Swapping Side Chains on a Nanobody Against a Bacterial IIB Component

The target is the lichenan-specific phosphotransferase enzyme IIB component from Bacillota.

Target sequence: MIKIMLACSAGMSTSLLVTKMQEAAKEKGVECEIWAISEVNLQSEIEKCDVLLLGPQVRYILSKAKDLAAPHGIPVEVINMMDYGRCNGKAVLERALELKK

Starting nanobody, numbered sequentially from its first residue: QVQLVEYGGGSVQAGGYLRLSCVASGSSFIFFFMGWYRQAPGKERELVASILTDGDSDYADSVKGRFTISRDNAKNTVYLQMNSLKPEDTAVYYCAAIADSYPEYRYWGQGTQVTVSS

Every structure here is modelled, and every verdict on binding is a prediction read from the modelled interface, not a measurement.

1. What happens when Ser50→Ala in CDR2 and Ile98→Met in CDR3 are made together? The pair is predicted to boost binding, so it becomes the current lead. Residue 50 rests against the target's Met81 both before and after, now without a hydroxyl. The clearer change is at residue 98: Ile98 only comes near the target's Tyr84, while Met98 lies firmly against it. A longer nonpolar side chain probably covers that aromatic ring better, though the two swaps are not tested apart.

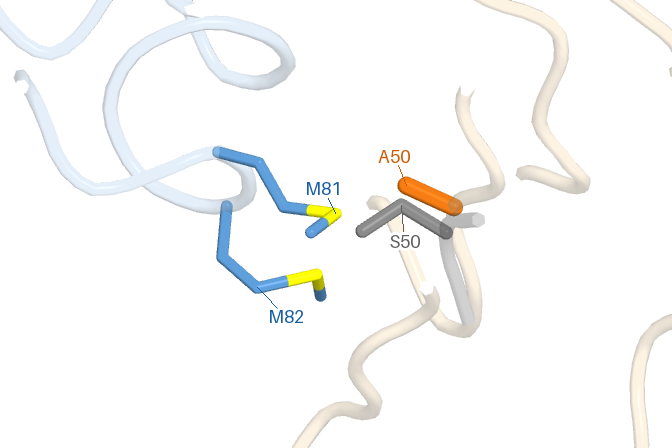
Ser50→Ala beside the target's Met81 and Met82, with the old side chain in gray, the new one in orange and the target's residues in blue. Only one of the repeated predictions is pictured each time, with dashes for its possible hydrogen bonds; only those that persist from model to model count as bonds in the text.

2. Can two arginines be placed at once, through Phe33→Arg in CDR1 and Glu104→Arg in CDR3? This step is predicted to diminish binding greatly, and the current lead stays. Phe33 had pressed against the target's Gly85, and Glu104 had held the target's Ser15 by a hydrogen bond and close contact. Neither new arginine settles into a position the model trusts. One likely reason is that long, positively charged side chains are poor stand-ins for a nonpolar ring and an acid, but the step cannot say which swap costs more.

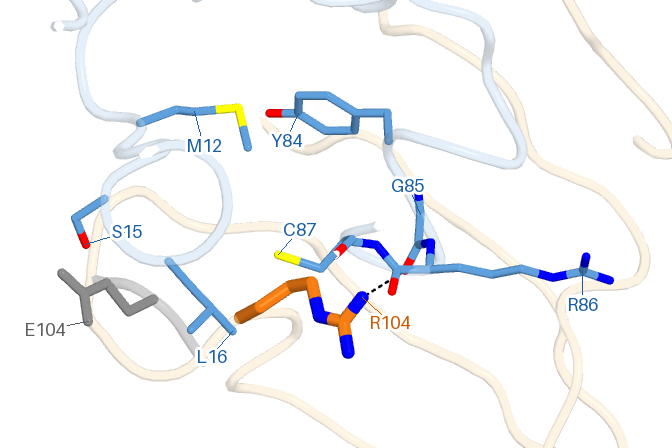
Glu104→Arg near the target's Ser15, Leu16, Tyr84 and Arg86.

3. What do Phe33→Asn in CDR1 and Asp56→Phe in CDR2 do as a pair? Binding is again predicted to fall far below that of the current lead, which is kept. Asn33 gives up the contact with the target's Gly85 and merely approaches Gln57. Phe56 still lies against the target's Arg59 and Met81, but the salt bridge that Asp56 made with Arg59 is gone, as expected when a neutral ring replaces an acid. Around them, the binder's Phe32 loses the target's Gln57 and Tyr84, and Ala50 loses Met81. A new hydrogen bond from the binder's Thr53 to the target's Gln57 does not make up for this. The blame cannot be divided between the two swaps.

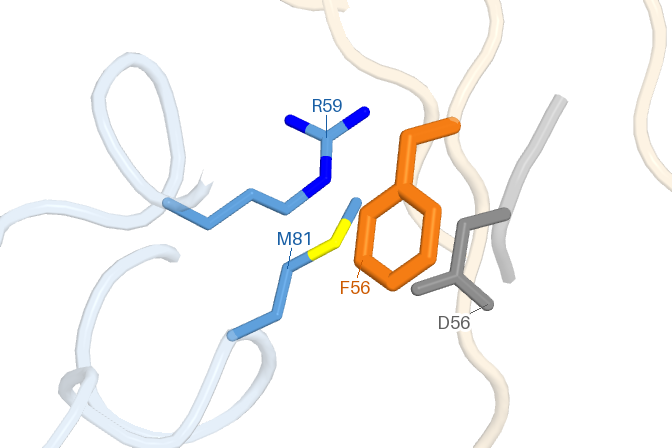
Asp56→Phe beside the target's Arg59 and Met81.

4. Does one extra carbon matter in Asp58→Glu, a CDR2 swap that keeps the negative charge? Yes: it is predicted to diminish binding greatly, and the current lead is unchanged. Yet the listed contacts are identical, with residue 58 against the target's Met81 and Met82 in both versions. The contacts therefore do not explain the drop. Since charge is conserved, the added length is a reasonable suspect, but no more than that.

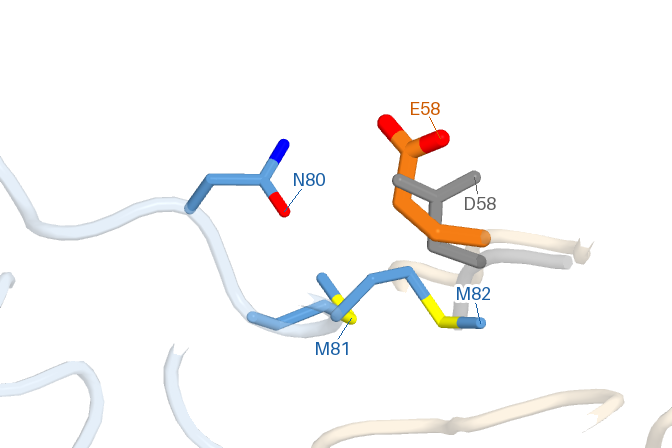
Asp58→Glu beside the target's Asn80, Met81 and Met82.

5. How does the interface respond to Phe32→Gln in CDR1 together with Arg106→Pro in CDR3? The pair is predicted to diminish binding, and the current lead remains in place. Phe32 had lain against the target's Gln57 and Tyr84; Gln32 keeps Gln57, loses Tyr84 and gains a hydrogen bond with Ser9. Arg106 had used its side chain to hydrogen-bond to the target's backbone at Tyr84 and Gly85, whereas Pro106 has no steady contact. The whole binder also shifts: its Phe33 now reaches the target's Tyr84, while its Leu52 leaves Arg59. Proline's side chain has no polar group to replace arginine's hydrogen bonds, which probably contributes, but the shared shift keeps the two effects tangled.

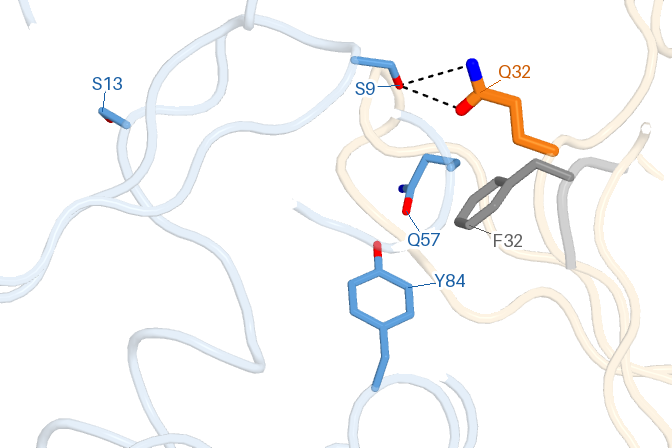
Phe32→Gln near the target's Ser9, Ser13, Gln57 and Tyr84.

6. What if Phe32→Leu in CDR1 is paired with Asp100→Ala in CDR3? This too is predicted to diminish binding, so the current lead carries on. Leu32 still rests against the target's Gln57 but no longer against Tyr84. Asp100 had hydrogen-bonded to the target's Ser9; Ala100 only comes near Ala10. Both swaps trim the side chain, and the smaller groups probably leave contacts unfilled. Which loss weighs more is not resolved.

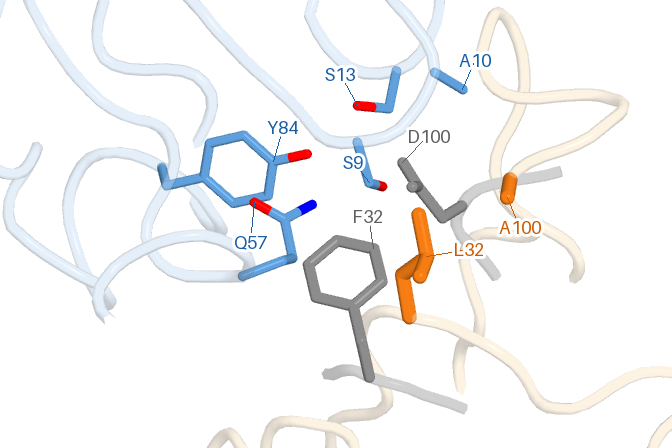
Phe32→Leu and Asp100→Ala near the target's Ser9, Ala10, Gln57 and Tyr84.

7. What comes of Met34→Leu in CDR1 and Thr53→Asp in CDR2? Together they are predicted to boost binding, and this version is the new current lead. Residue 34 has no steady contact with the target in either form. Residue 53 had none as threonine, but as aspartate it forms a salt bridge with the target's Arg59. In exchange, the binder's Asp56 gives up its own salt bridge and close contact with that arginine. A negative charge facing a positive one is a plausible source of the gain, though Met34→Leu came along and its share is unknown.

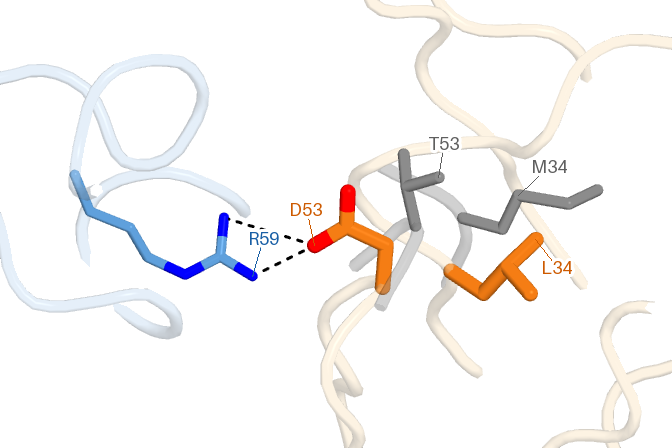
Thr53→Asp and Met34→Leu, with the target's Arg59 drawn.

8. Does it matter which positively charged residue sits at position 106, as tested by Arg106→Lys in CDR3? It does: the swap is predicted to boost binding, and the lysine version takes over as the current lead. Lys106 keeps a side-chain hydrogen bond to the target's backbone at Gly85, while giving up arginine's bond to the backbone of Tyr84 and its close contact with Gly85. The neighbors rearrange. The binder's Pro103 gains a hydrogen bond from its own backbone to the target's Tyr84, and Glu104 gains one from its side chain to the backbone of Leu17. Both leave Ser13, and Glu104 drops its bond to the backbone of Ser15. Perhaps the smaller charged group gives the rest of CDR3 room to settle.

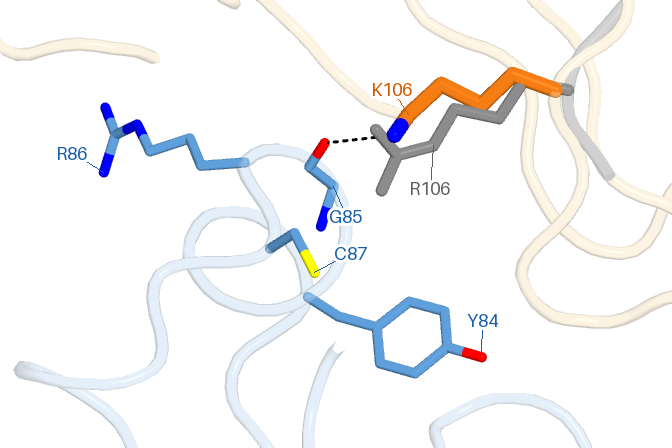
Arg106→Lys near the target's Tyr84, Gly85, Arg86 and Cys87.

9. Can larger rings fill the surface better, using Phe32→Trp in CDR1 and Leu52→Phe in CDR2? The prediction is that binding diminishes greatly, so the current lead holds. At the swapped positions the partners do not change: Trp32 meets the target's Pro56, Gln57 and Tyr84, and Phe52 meets Pro56, Arg59 and Met81. The losses are in CDR3, where the binder's Asp100, Pro103 and Glu104 lose hydrogen bonds to the target's Ser9, Tyr84 and the backbone of Leu17, respectively. The added bulk may push that loop out of place, but the two swaps cannot be judged separately.

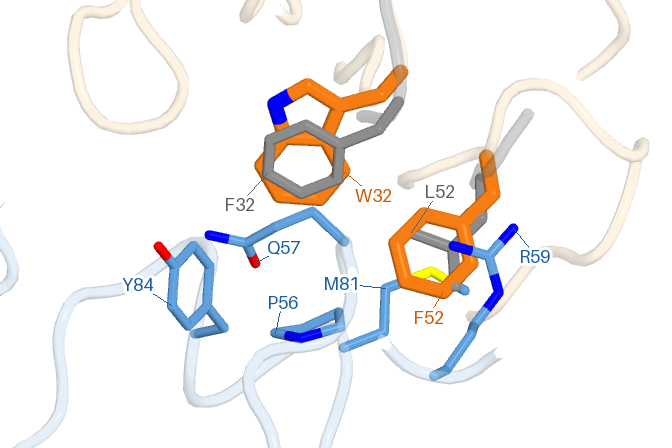
Leu52→Phe and Phe32→Trp near the target's Pro56, Gln57, Arg59, Met81 and Tyr84.

10. What does an added negative charge do in Ser101→Asp, within CDR3? It is predicted to leave binding about the same, and the current lead is retained. Both serine and aspartate come only loosely near the target's Ala10. With so little contact at this position, the new charge probably has nothing to gain or spoil.

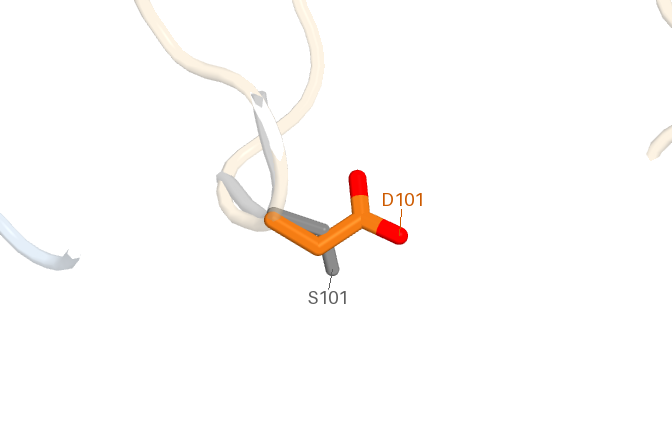
Ser101→Asp, with no target residue close enough to be drawn.

11. How do Ser28→Thr in CDR1 and Asp100→Thr in CDR3 fare together? Predicted binding is essentially unchanged, and the current lead is not replaced. Residue 28 has no steady contact before or after. At position 100, the hydrogen bond to the target's Ser9 comes from the binder's backbone in both versions, so it probably does not depend on the aspartate's charge. The binder's Glu104 does lose its bond to the backbone of the target's Leu17, without a visible penalty overall.

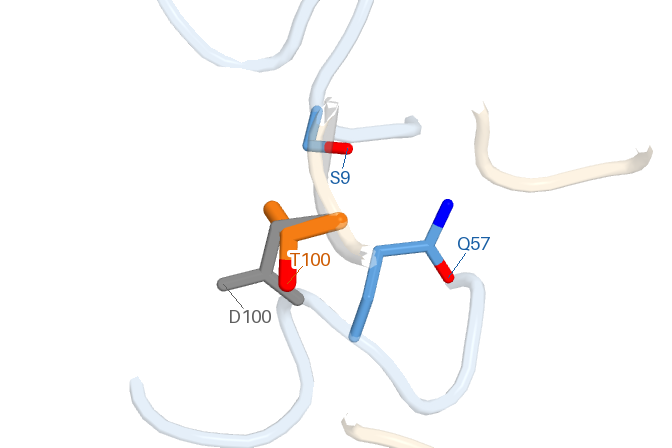
Asp100→Thr near the target's Ser9 and Gln57.

12. Is the acid at position 56 still needed, or will Asp56→Ser in CDR2 do? Binding is predicted to stay level, so the current lead is kept as it is. Asp56 now lies against the target's Met81, and Ser56 only skims it. The salt bridge to the target's Arg59 already belongs to the binder's Asp53, so removing the charge at 56 probably gives up little.

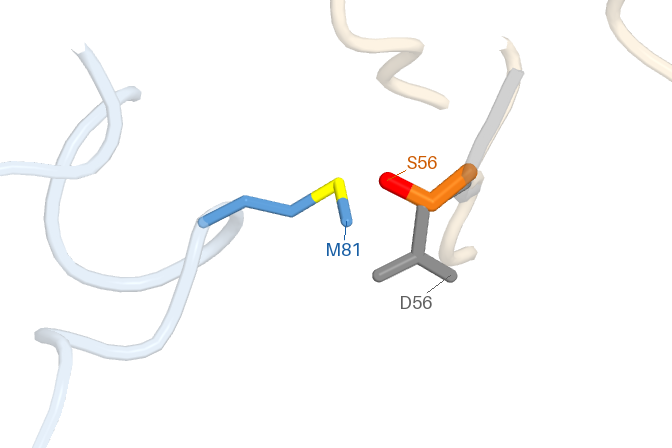
Asp56→Ser beside the target's Met81.

13. Can another nonpolar residue stand in for proline, through Pro103→Val in CDR3? The swap is predicted to diminish binding, and the current lead survives. Pro103 lies against the target's Ala10 and Gln57, and its backbone hydrogen-bonds to Tyr84. Val103 loses all of this and just approaches Met12. Next to it, the binder's Glu104 also loses its hydrogen bond and close contact with the target's Ser15. Because both side chains are nonpolar, polarity is unlikely to be the cause; the lost contacts fit the result better.

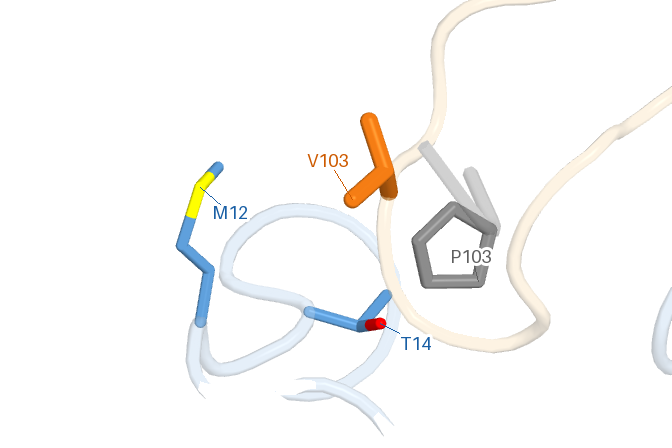
Pro103→Val near the target's Met12 and Thr14, with the old binder laid onto the new pose.

14. What does a single hydroxyl change in Phe32→Tyr, in CDR1? Predicted binding is about the same, and the current lead stands. Tyr32 still lies against the target's Gln57 and Tyr84 and adds a hydrogen bond with Tyr84, but it loses contact with Pro56. The aromatic ring is preserved, and the gain and loss seem to balance.

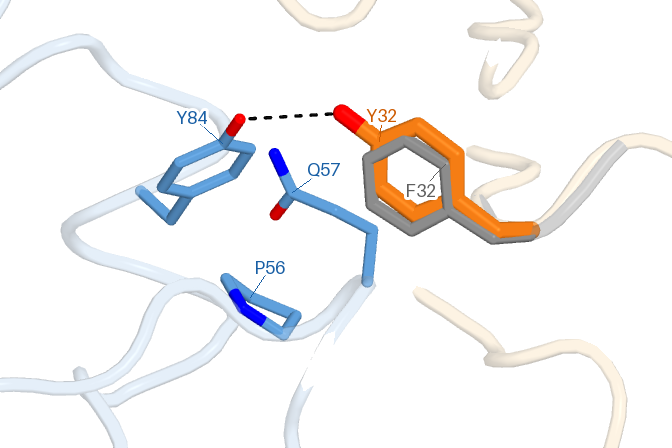
Phe32→Tyr near the target's Pro56, Gln57 and Tyr84.

15. How well do Phe33→Met in CDR1 and Asp53→Glu in CDR2 work side by side? They are predicted to diminish binding greatly, leaving the current lead untouched. Glu53 keeps the salt bridge with the target's Arg59. Met33, however, leaves Gly85 for Met81, and in CDR3 the binder's Pro103 loses its backbone bond to Tyr84 while Glu104 loses Ser15. Methionine lacks the flat ring of phenylalanine, which may matter here, but a part played by the longer acid at 53 cannot be excluded.

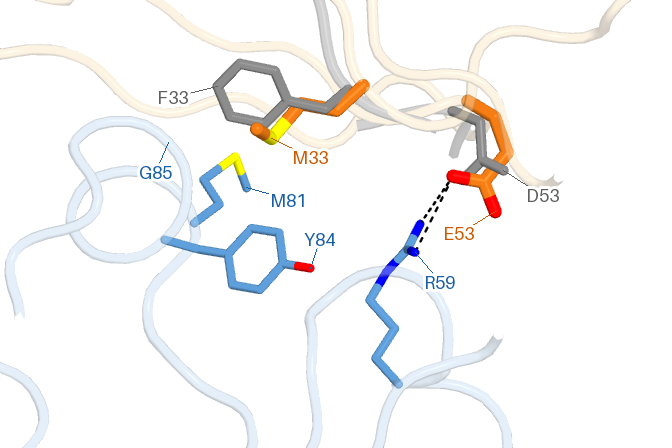
Phe33→Met and Asp53→Glu near the target's Arg59, Met81, Tyr84 and Gly85.

16. And if the acid at 53 gives way to a large ring, Asp53→Trp in CDR2? Binding is predicted to diminish greatly, and the current lead is kept. Trp53 loses the salt bridge with the target's Arg59 and hovers near Gln57 and Tyr60. The binder's Asp56 picks up a salt bridge with Arg59 again, but that does not rescue the design. A bulky neutral side chain probably cannot replace a charged one beside an arginine.

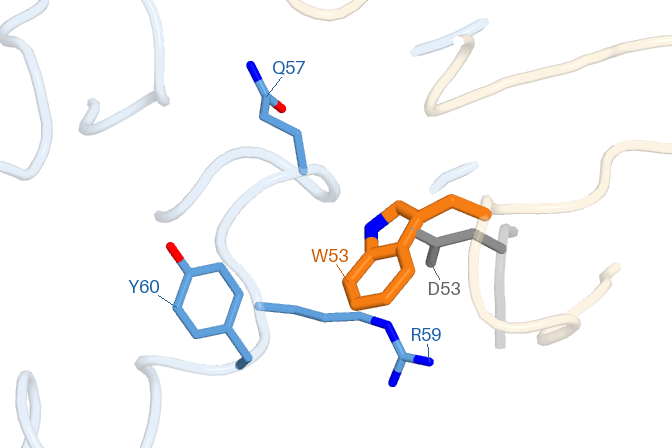
Asp53→Trp near the target's Gln57, Arg59 and Tyr60.

The overall best is therefore the version reached with Arg106→Lys. It also carries Ser50→Ala, Ile98→Met, Met34→Leu and Thr53→Asp, and is predicted to bind far better than the start.

Final nanobody sequence: QVQLVEYGGGSVQAGGYLRLSCVASGSSFIFFFLGWYRQAPGKERELVAAILDDGDSDYADSVKGRFTISRDNAKNTVYLQMNSLKPEDTAVYYCAAMADSYPEYKYWGQGTQVTVSS

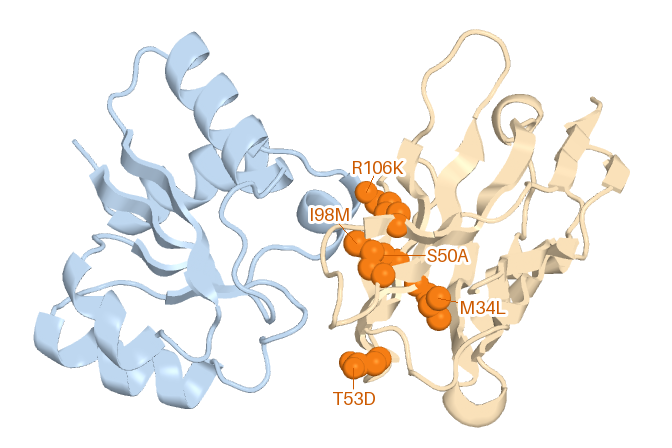
The whole final complex, with the target in pale blue, the binder in pale orange and the side chains that differ from the start as orange spheres.

What does this target want from a binder? The predictions favor an aromatic residue at 32, facing the target's Gln57 and Tyr84: phenylalanine and tyrosine do equally well, while glutamine, leucine and tryptophan appear only in weaker pairs. Phenylalanine at 33, against Gly85, looks worth keeping, since all three replacements fall in much weaker pairs. Opposite Arg59, they favor aspartate at 53; tryptophan there is costly, and glutamate is untested alone. With Asp53 present, position 56 tolerates serine. Position 58 wants aspartate, not glutamate, for reasons the contacts do not show.

In CDR3, the predictions favor lysine over arginine at 106, near the backbone of Gly85, and proline over valine at 103. Glutamate at 104, facing Ser15 to Leu17, seems best left alone, though its one replacement was tested in a pair. Methionine at 98 suits Tyr84, with the same caveat. Position 101 is tolerant, and 100 accepts threonine alongside a change at 28. Above all, avoid swaps that strip the acid facing Arg59 or disturb CDR3, and be wary of extra bulk at 32 and 52, where larger rings were tried only together.